# Designing a minibinder for DNA exonuclease VII

The target was DNA exonuclease VII, possibly a single domain of it: MKRLTATQVKLVRVKIAAEQGNRCALCGGQFGIKAPLDPVLDHCHTTGSVRGVLHRGCNSLLGKVENNGPRYGVRDMLAFCGGLANYLRKHMTNITGYLHPTHKTEDEKRLLRNSRARKSRALKKKETP

The starting binder had this sequence: GLTWDDLLEPMSRFVDRNGGRLSDEALDRLMEEFDRRFGDEASPEQKDEAADRMAAALARMMQ

In silico complex, binder last:
Amino acid sequence: MKRLTATQVKLVRVKIAAEQGNRCALCGGQFGIKAPLDPVLDHCHTTGSVRGVLHRGCNSLLGKVENNGPRYGVRDMLAFCGGLANYLRKHMTNITGYLHPTHKTEDEKRLLRNSRARKSRALKKKETP
Amino acid sequence: GLTWDDLLEPMSRFVDRNGGRLSDEALDRLMEEFDRRFGDEASPEQKDEAADRMAAALARMMQ
């Protein structure tokens, strides 16, 4: 293995980015000129290994995930990350049919109260006779 | 004195002859030549500018 100098990082970054089709190795998006879309050479913080070229923003977010996973009790980082895209894709629509109580607007709360009141009146008989 | 212009022409031909690609071995030789030419005599600012120019040239050549 060869330790790169700061100057060499710039050349290796260009070569690897070209091999990646000038796209971020993580998200697949094209590189831009300005942060956070400019290219950066990523490395593993545990081993020092150069891995690939990412958007600056993608690199930063990846670092947060890697550094904080153990603190949140994530025991299998690869399983967590491997499931993430599918989980988020699956729940792009409300497939459970529930809304969490912390998300309701005042109008939604009002509408629910009105809907419950209408149902209650429709289901309960009044003493008509 | 030392310039990167003396290296840009040979590097361009090498990249063109390899279909716009640069082998790991060729890149290693390029990096060693850069360090040899600028590492002992150039200031940190001169090295940084030269590296930026070389990186930009490589990016154009490898398009």

Every structure and outcome described here was predicted by computer, and none was measured in an assay.

## The binder's second and third helices

The first step changed the binder with M31F and E33M in helix 2 and M62L in helix 3. The old residues had no contacts to assign, because the starting design could not be placed reliably on the target.

The variant came out ahead in the prediction and became the baseline. F31 lay against the target's Q8, L11 and V12, and L62 against its A18, while M33 found no lasting partner. The ring and the leucine probably helped by covering exposed nonpolar patches on the target's helix.

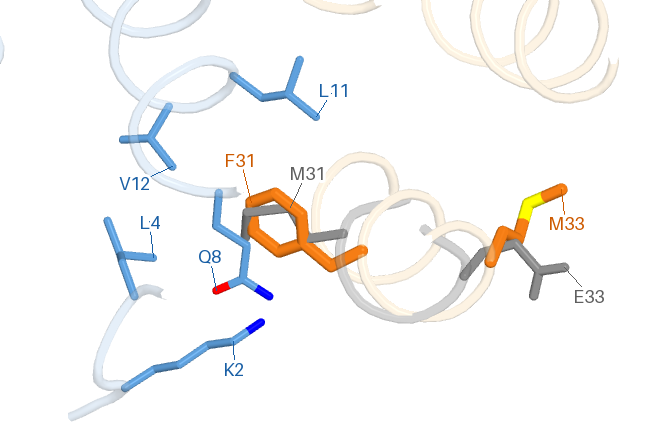
M31F and E33M near the target's Q8, L11 and V12, with old side chains in gray, new ones in orange and target residues in blue. The close-ups each come from a single predicted structure, whose polar contacts are dashed; the text counts only contacts that most of the models share.

Next came A55L and L62K, both in helix 3. A55 had rested on the target's K10, and L62 on its A18.

This pair fell far behind in the prediction and was dropped. No dependable pose remained. Leucine may have been too bulky for the alanine's space, and lysine brought charge to a nonpolar contact.

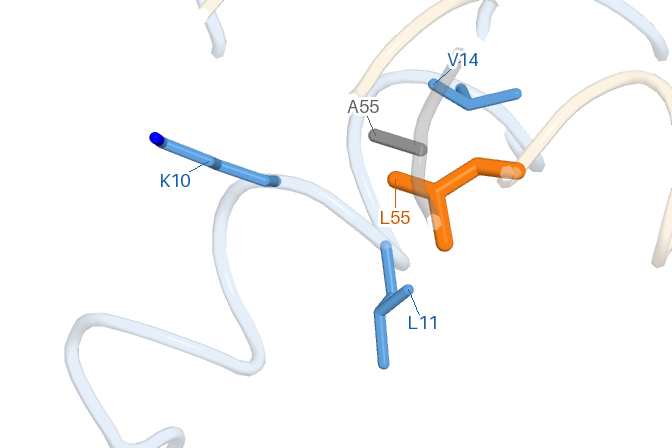
A55L beside the target's K10, L11 and V14.

## Around the target's K10 and T7

The third step combined A26S in helix 2 with D48E in helix 3. A26 had no regular contact with the target, whereas D48 formed a salt bridge and a backbone hydrogen bond with the target's K10.

The prediction put this variant ahead, and both changes joined the baseline. E48 kept the salt bridge without the hydrogen bond, and S26 stayed clear of the target. The longer glutamate may have reached the lysine more comfortably, though the contacts did not clearly explain the gain.

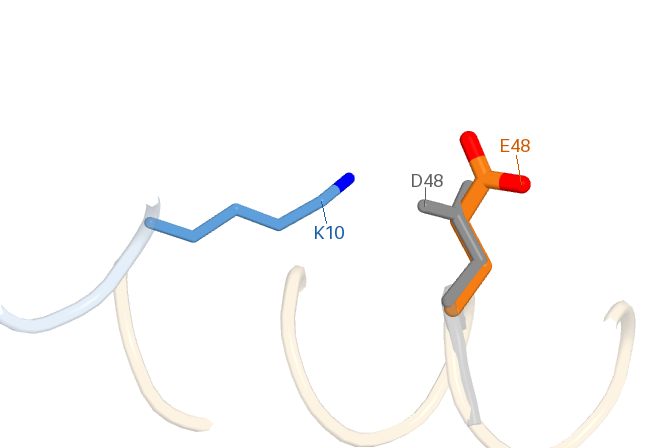
D48E next to the target's K10.

K47N and E48K then altered adjacent residues of helix 3. K47 had only grazed the target's T7, while E48 paired with its K10.

The result landed far behind in the prediction, leaving the baseline untouched. The binder lost its defined placement. Charge reversal was the likelier cause, since a lysine at 48 would repel the target lysine that glutamate had attracted.

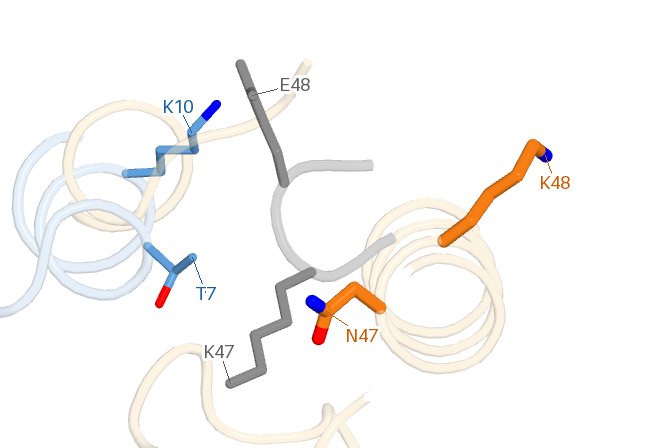
E48K and K47N near the target's T7 and K10, with the variant laid onto the earlier design's pose.

Step five brought L22I, in the loop before helix 2, and A51N, in helix 3. L22 had a backbone hydrogen bond with the target's K15, and A51 sat against its T7.

It came out behind in the prediction and was not kept. I22 leaned on K15 without the hydrogen bond. N51 touched T7 and K10 and hydrogen-bonded to the T7 backbone. Elsewhere, the binder's L58 gained contact with the target's L11, but its D52 stopped packing on K10. The larger residue at 51 may have nudged helix 3, so that new contacts came at the cost of existing ones.

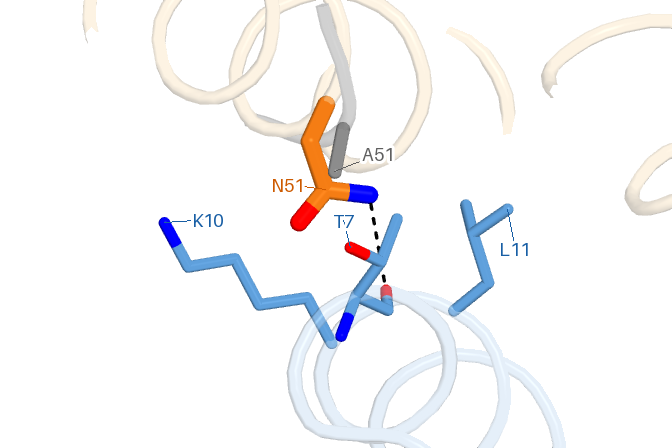
A51N among the target's T7, K10 and L11.

## The middle of helix 2 and nearby positions

In step six, F31M was paired with L58P. F31 had covered the target's Q8, L11 and V12, and L58, in helix 3, had pressed on its V14.

The prediction left this design far behind, and it was discarded. It had no trustworthy pose. Proline lacks the backbone hydrogen that a helix needs and may have kinked helix 3, while the loss of the ring could have added to the damage.

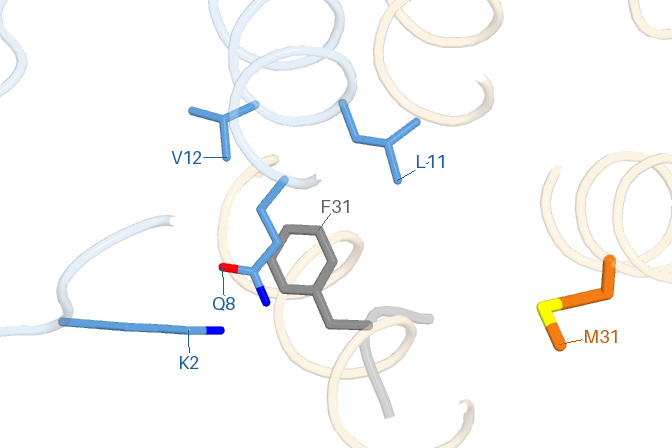
F31M near the target's Q8, L11 and V12, with the variant laid onto the earlier design's pose.

The following step tried S23E, F31Q and K47T. The loop residue S23 had just brushed the target's K15, and K47 its T7, while F31 lay across its Q8, L11 and V12.

Together they came out far behind in the prediction, so the baseline stood. The variant could not be positioned with confidence. Of the residues replaced, F31 had been the most engaged, and a polar glutamine probably made a poor cover for leucine and valine.

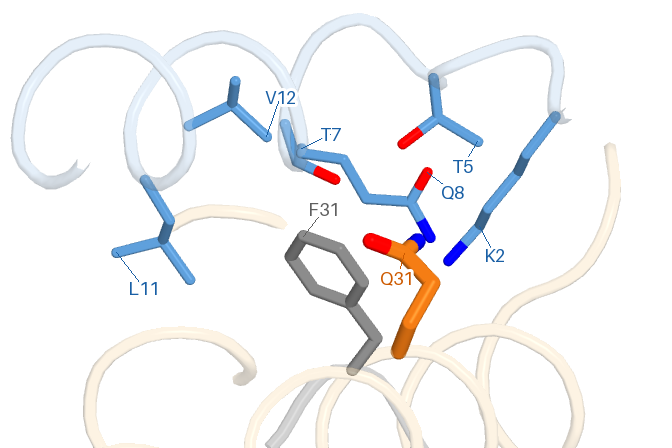
F31Q near the target's Q8, L11 and V12, with the variant laid onto the earlier design's pose.

Step eight introduced aspartates through F34D and E48D. F34, in helix 2, had lightly touched the target's T7, and E48 had bridged to its K10.

Far behind in the prediction, this variant was set aside. It settled into no clear pose. Since an earlier baseline had docked with D48, suspicion fell mainly on F34D. The ring may have supported the binder's own core, a job for which a small, charged side chain is ill suited.

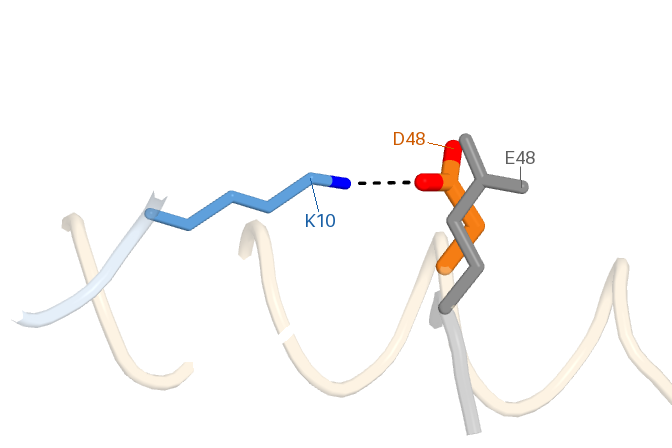
E48D beside the target's K10.

## The target's K2 and A18

D28E and E41R, both in helix 2, made up step nine. D28 had formed a salt bridge with K2, in a loop of the target, and E41 had no consistent partner there.

This design came out ahead in the prediction and took over as the baseline. E28 kept the salt bridge and also packed along K2, while R41 made no stable target contact. The binder's E48 lost its salt bridge with K10 in this model. Glutamate's extra carbon plausibly let position 28 lie along the lysine while still pairing with its charge.

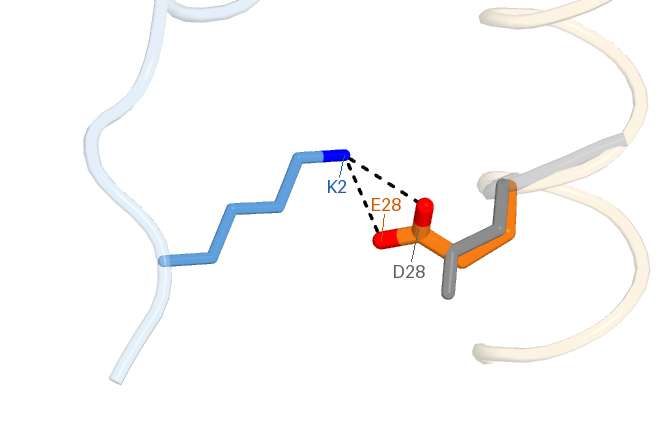
D28E next to the target's K2.

Step ten applied E28D and L62M. E28 had both packed and paired with the target's K2, and L62 had rested on its A18.

In the prediction these changes came out behind, and neither was retained. D28 held the salt bridge but not the packing. M62 reached the target's V14 as well as A18, yet the binder's L22 lost its backbone hydrogen bond with K15. The wider reach of methionine apparently did not make up for these losses.

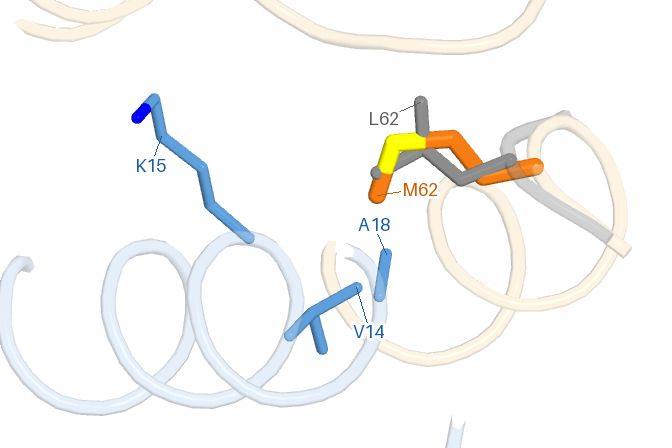
L62M near the target's V14, K15 and A18.

The next step joined F31M with D52E and L62M. In this baseline, F31 touched the target's K2, Q8 and L11. D52, in helix 3, packed on its K10 and formed a salt bridge with it, and L62 met its A18.

The trio ended far behind in the prediction and was rejected. M31 retained only Q8, E52 packed on K10 without the salt bridge, and M62 merely skimmed V14 and A18. Both helices seemed to lose their close fit. Lengthening an acid, which had accompanied gains at 28 and 48, was evidently no general recipe.

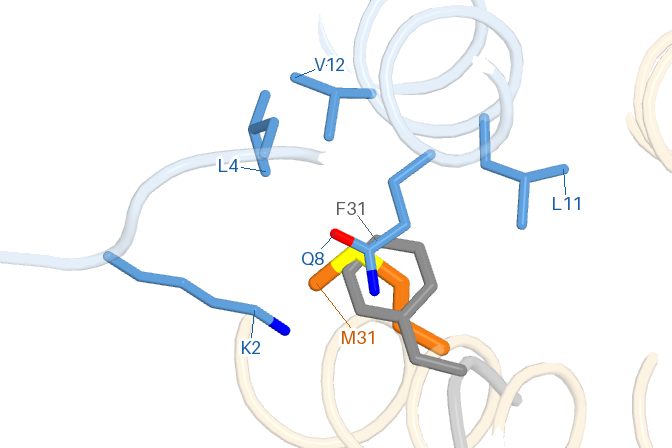
F31M among the target's K2, Q8, L11 and V12.

## Beside the target's T7, and the binder's first helix

Step twelve consisted of F34L and A51S. F34 had been packing on the target's T7, and A51 on its T7 and K10.

The variant trailed far behind in the prediction, and the baseline was kept. L34 scarcely reached T7. S51 preserved the alanine's contacts and added a hydrogen bond to K10, but the binder's D52 lost its packing on that lysine, as it had with A51N. A polar group at 51 may have disturbed its neighbor, and leucine probably underfilled the ring's space.

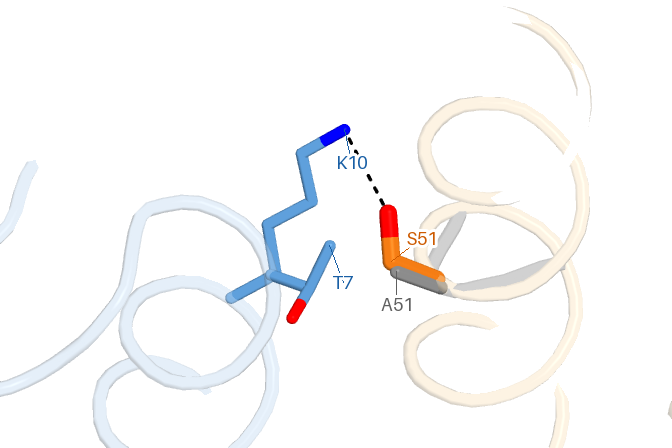
A51S beside the target's T7 and K10.

D5E and N18D followed, both in helix 1. Neither old residue had any persistent contact with the target.

They came out ahead in the prediction and were carried into the baseline. The new residues also stayed off the target, but the binder's D24 no longer sat close to the target's like-charged E19. Relief of that repulsion may have helped, as may the added negative charge facing a lysine-rich target. No direct contact explained the gain.

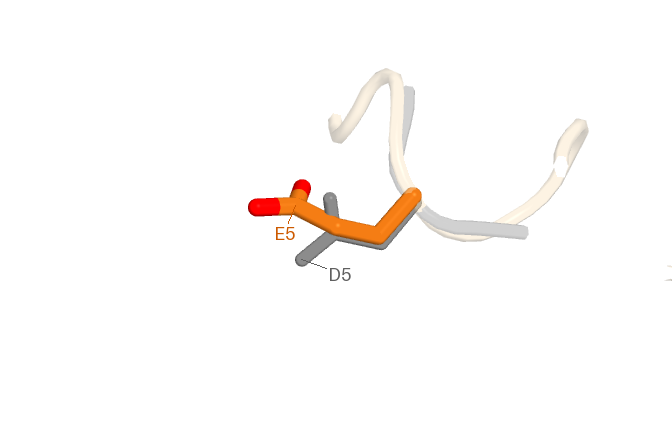
D5E, with no target residue close enough to be drawn.

## The target's lysines

Step fourteen placed larger aromatic residues in helix 2 with E28Y and F34W. E28 had lain along the target's K2 in a salt bridge, and F34 had packed on its T7.

The prediction placed the pair behind, so the baseline remained. Y28 still packed on K2 but had no charge to pair with it. W34 made only glancing contact with T7, and the binder's A51 came away from K10. Tryptophan may have been too large to seat as phenylalanine did.

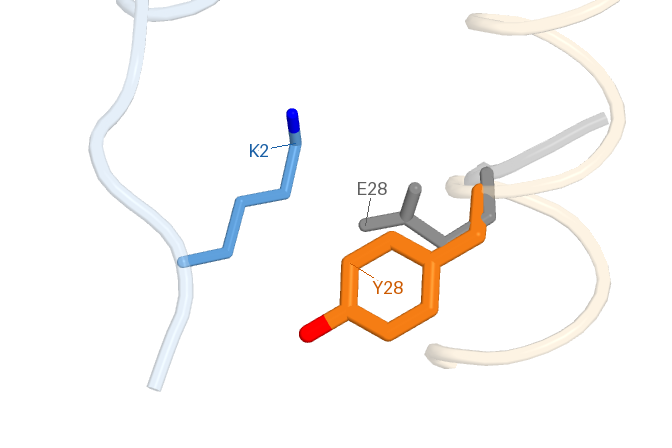
E28Y next to the target's K2.

Then came E28D with F31M. E28 had packed and paired with the target's K2, and F31 had spanned its K2, Q8 and L11.

This variant came out behind in the prediction and was not adopted. D28 hardly touched K2, and M31 kept only Q8. The binder's L27 picked up the target's L11 and V12, but its D24 moved near E19 again and its A51 left K10. Helix 2 may have shifted, with L27 only partly standing in for the missing ring.

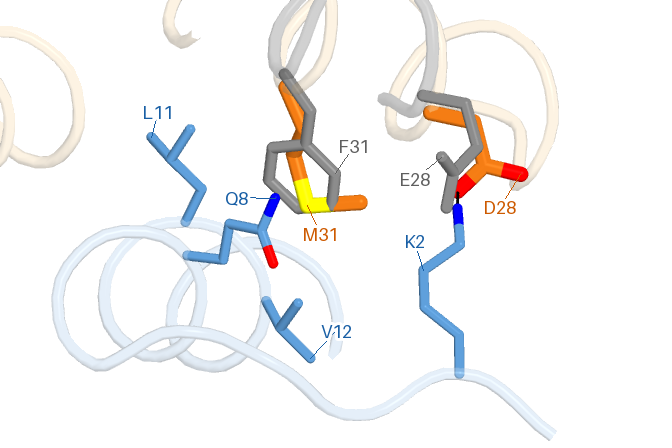
F31M and E28D near the target's K2, Q8, L11 and V12.

Step sixteen made the changes L22I, E48L and A55I. L22 had its backbone hydrogen bond with the target's K15. In this baseline E48 again bridged to the target's K10, and A55 packed on that same lysine.

The design came out far behind in the prediction and was dropped. No reliable pose emerged. Leucine removed a charged partner for K10, and isoleucine, like leucine earlier, may have overcrowded position 55.

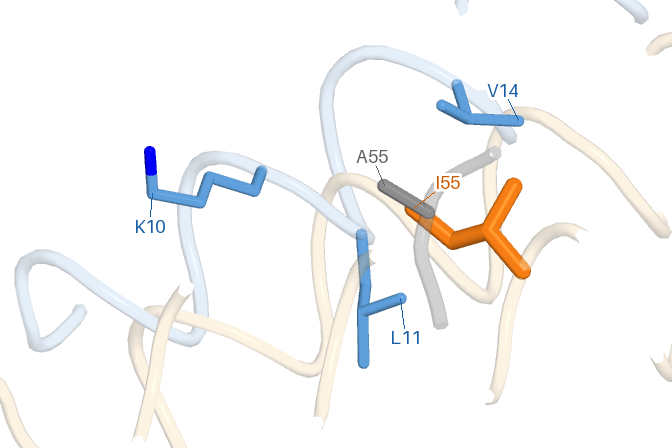
A55I near the target's K10, L11 and V14, with the variant laid onto the earlier design's pose.

## What this target wants from a binder

The best design was the baseline from step thirteen, carrying D5E, N18D, A26S, D28E, M31F, E33M, E41R, D48E and M62L. It came out far ahead of the start in the prediction, with a confidently modelled interface.

Its sequence was: GLTWEDLLEPMSRFVDRDGGRLSDESLERLFEMFDRRFGDRASPEQKEEAADRMAAALARMLQ

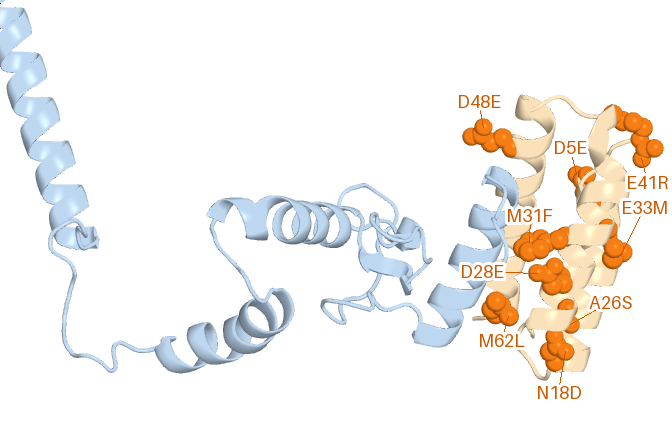
The final complex, with the target in pale blue, the binder in pale orange and side chains that differ from the start as orange spheres.

Every step bundled changes, so preferences at single positions remained inferences. The predictions favored nonpolar cover along the target's helix: the binder's F31 over Q8 and L11, F34 on T7, M54 on L11, L58 and A59 on V14, and L62 on A18. Small alanines suited positions 51 and 55, close against the target's K10.

Around that strip, the predictions favored acids facing the target's lysines: E28 for K2, E48 and D52 for K10, and D24 for K15, which was also held by the binder's L27 and the backbone of L22.

They argued against replacing either phenylalanine at 31 or 34, adding bulk at 55 or polarity at 51, putting proline in helix 3, and removing or reversing the negative charges opposite the target's K2 and K10.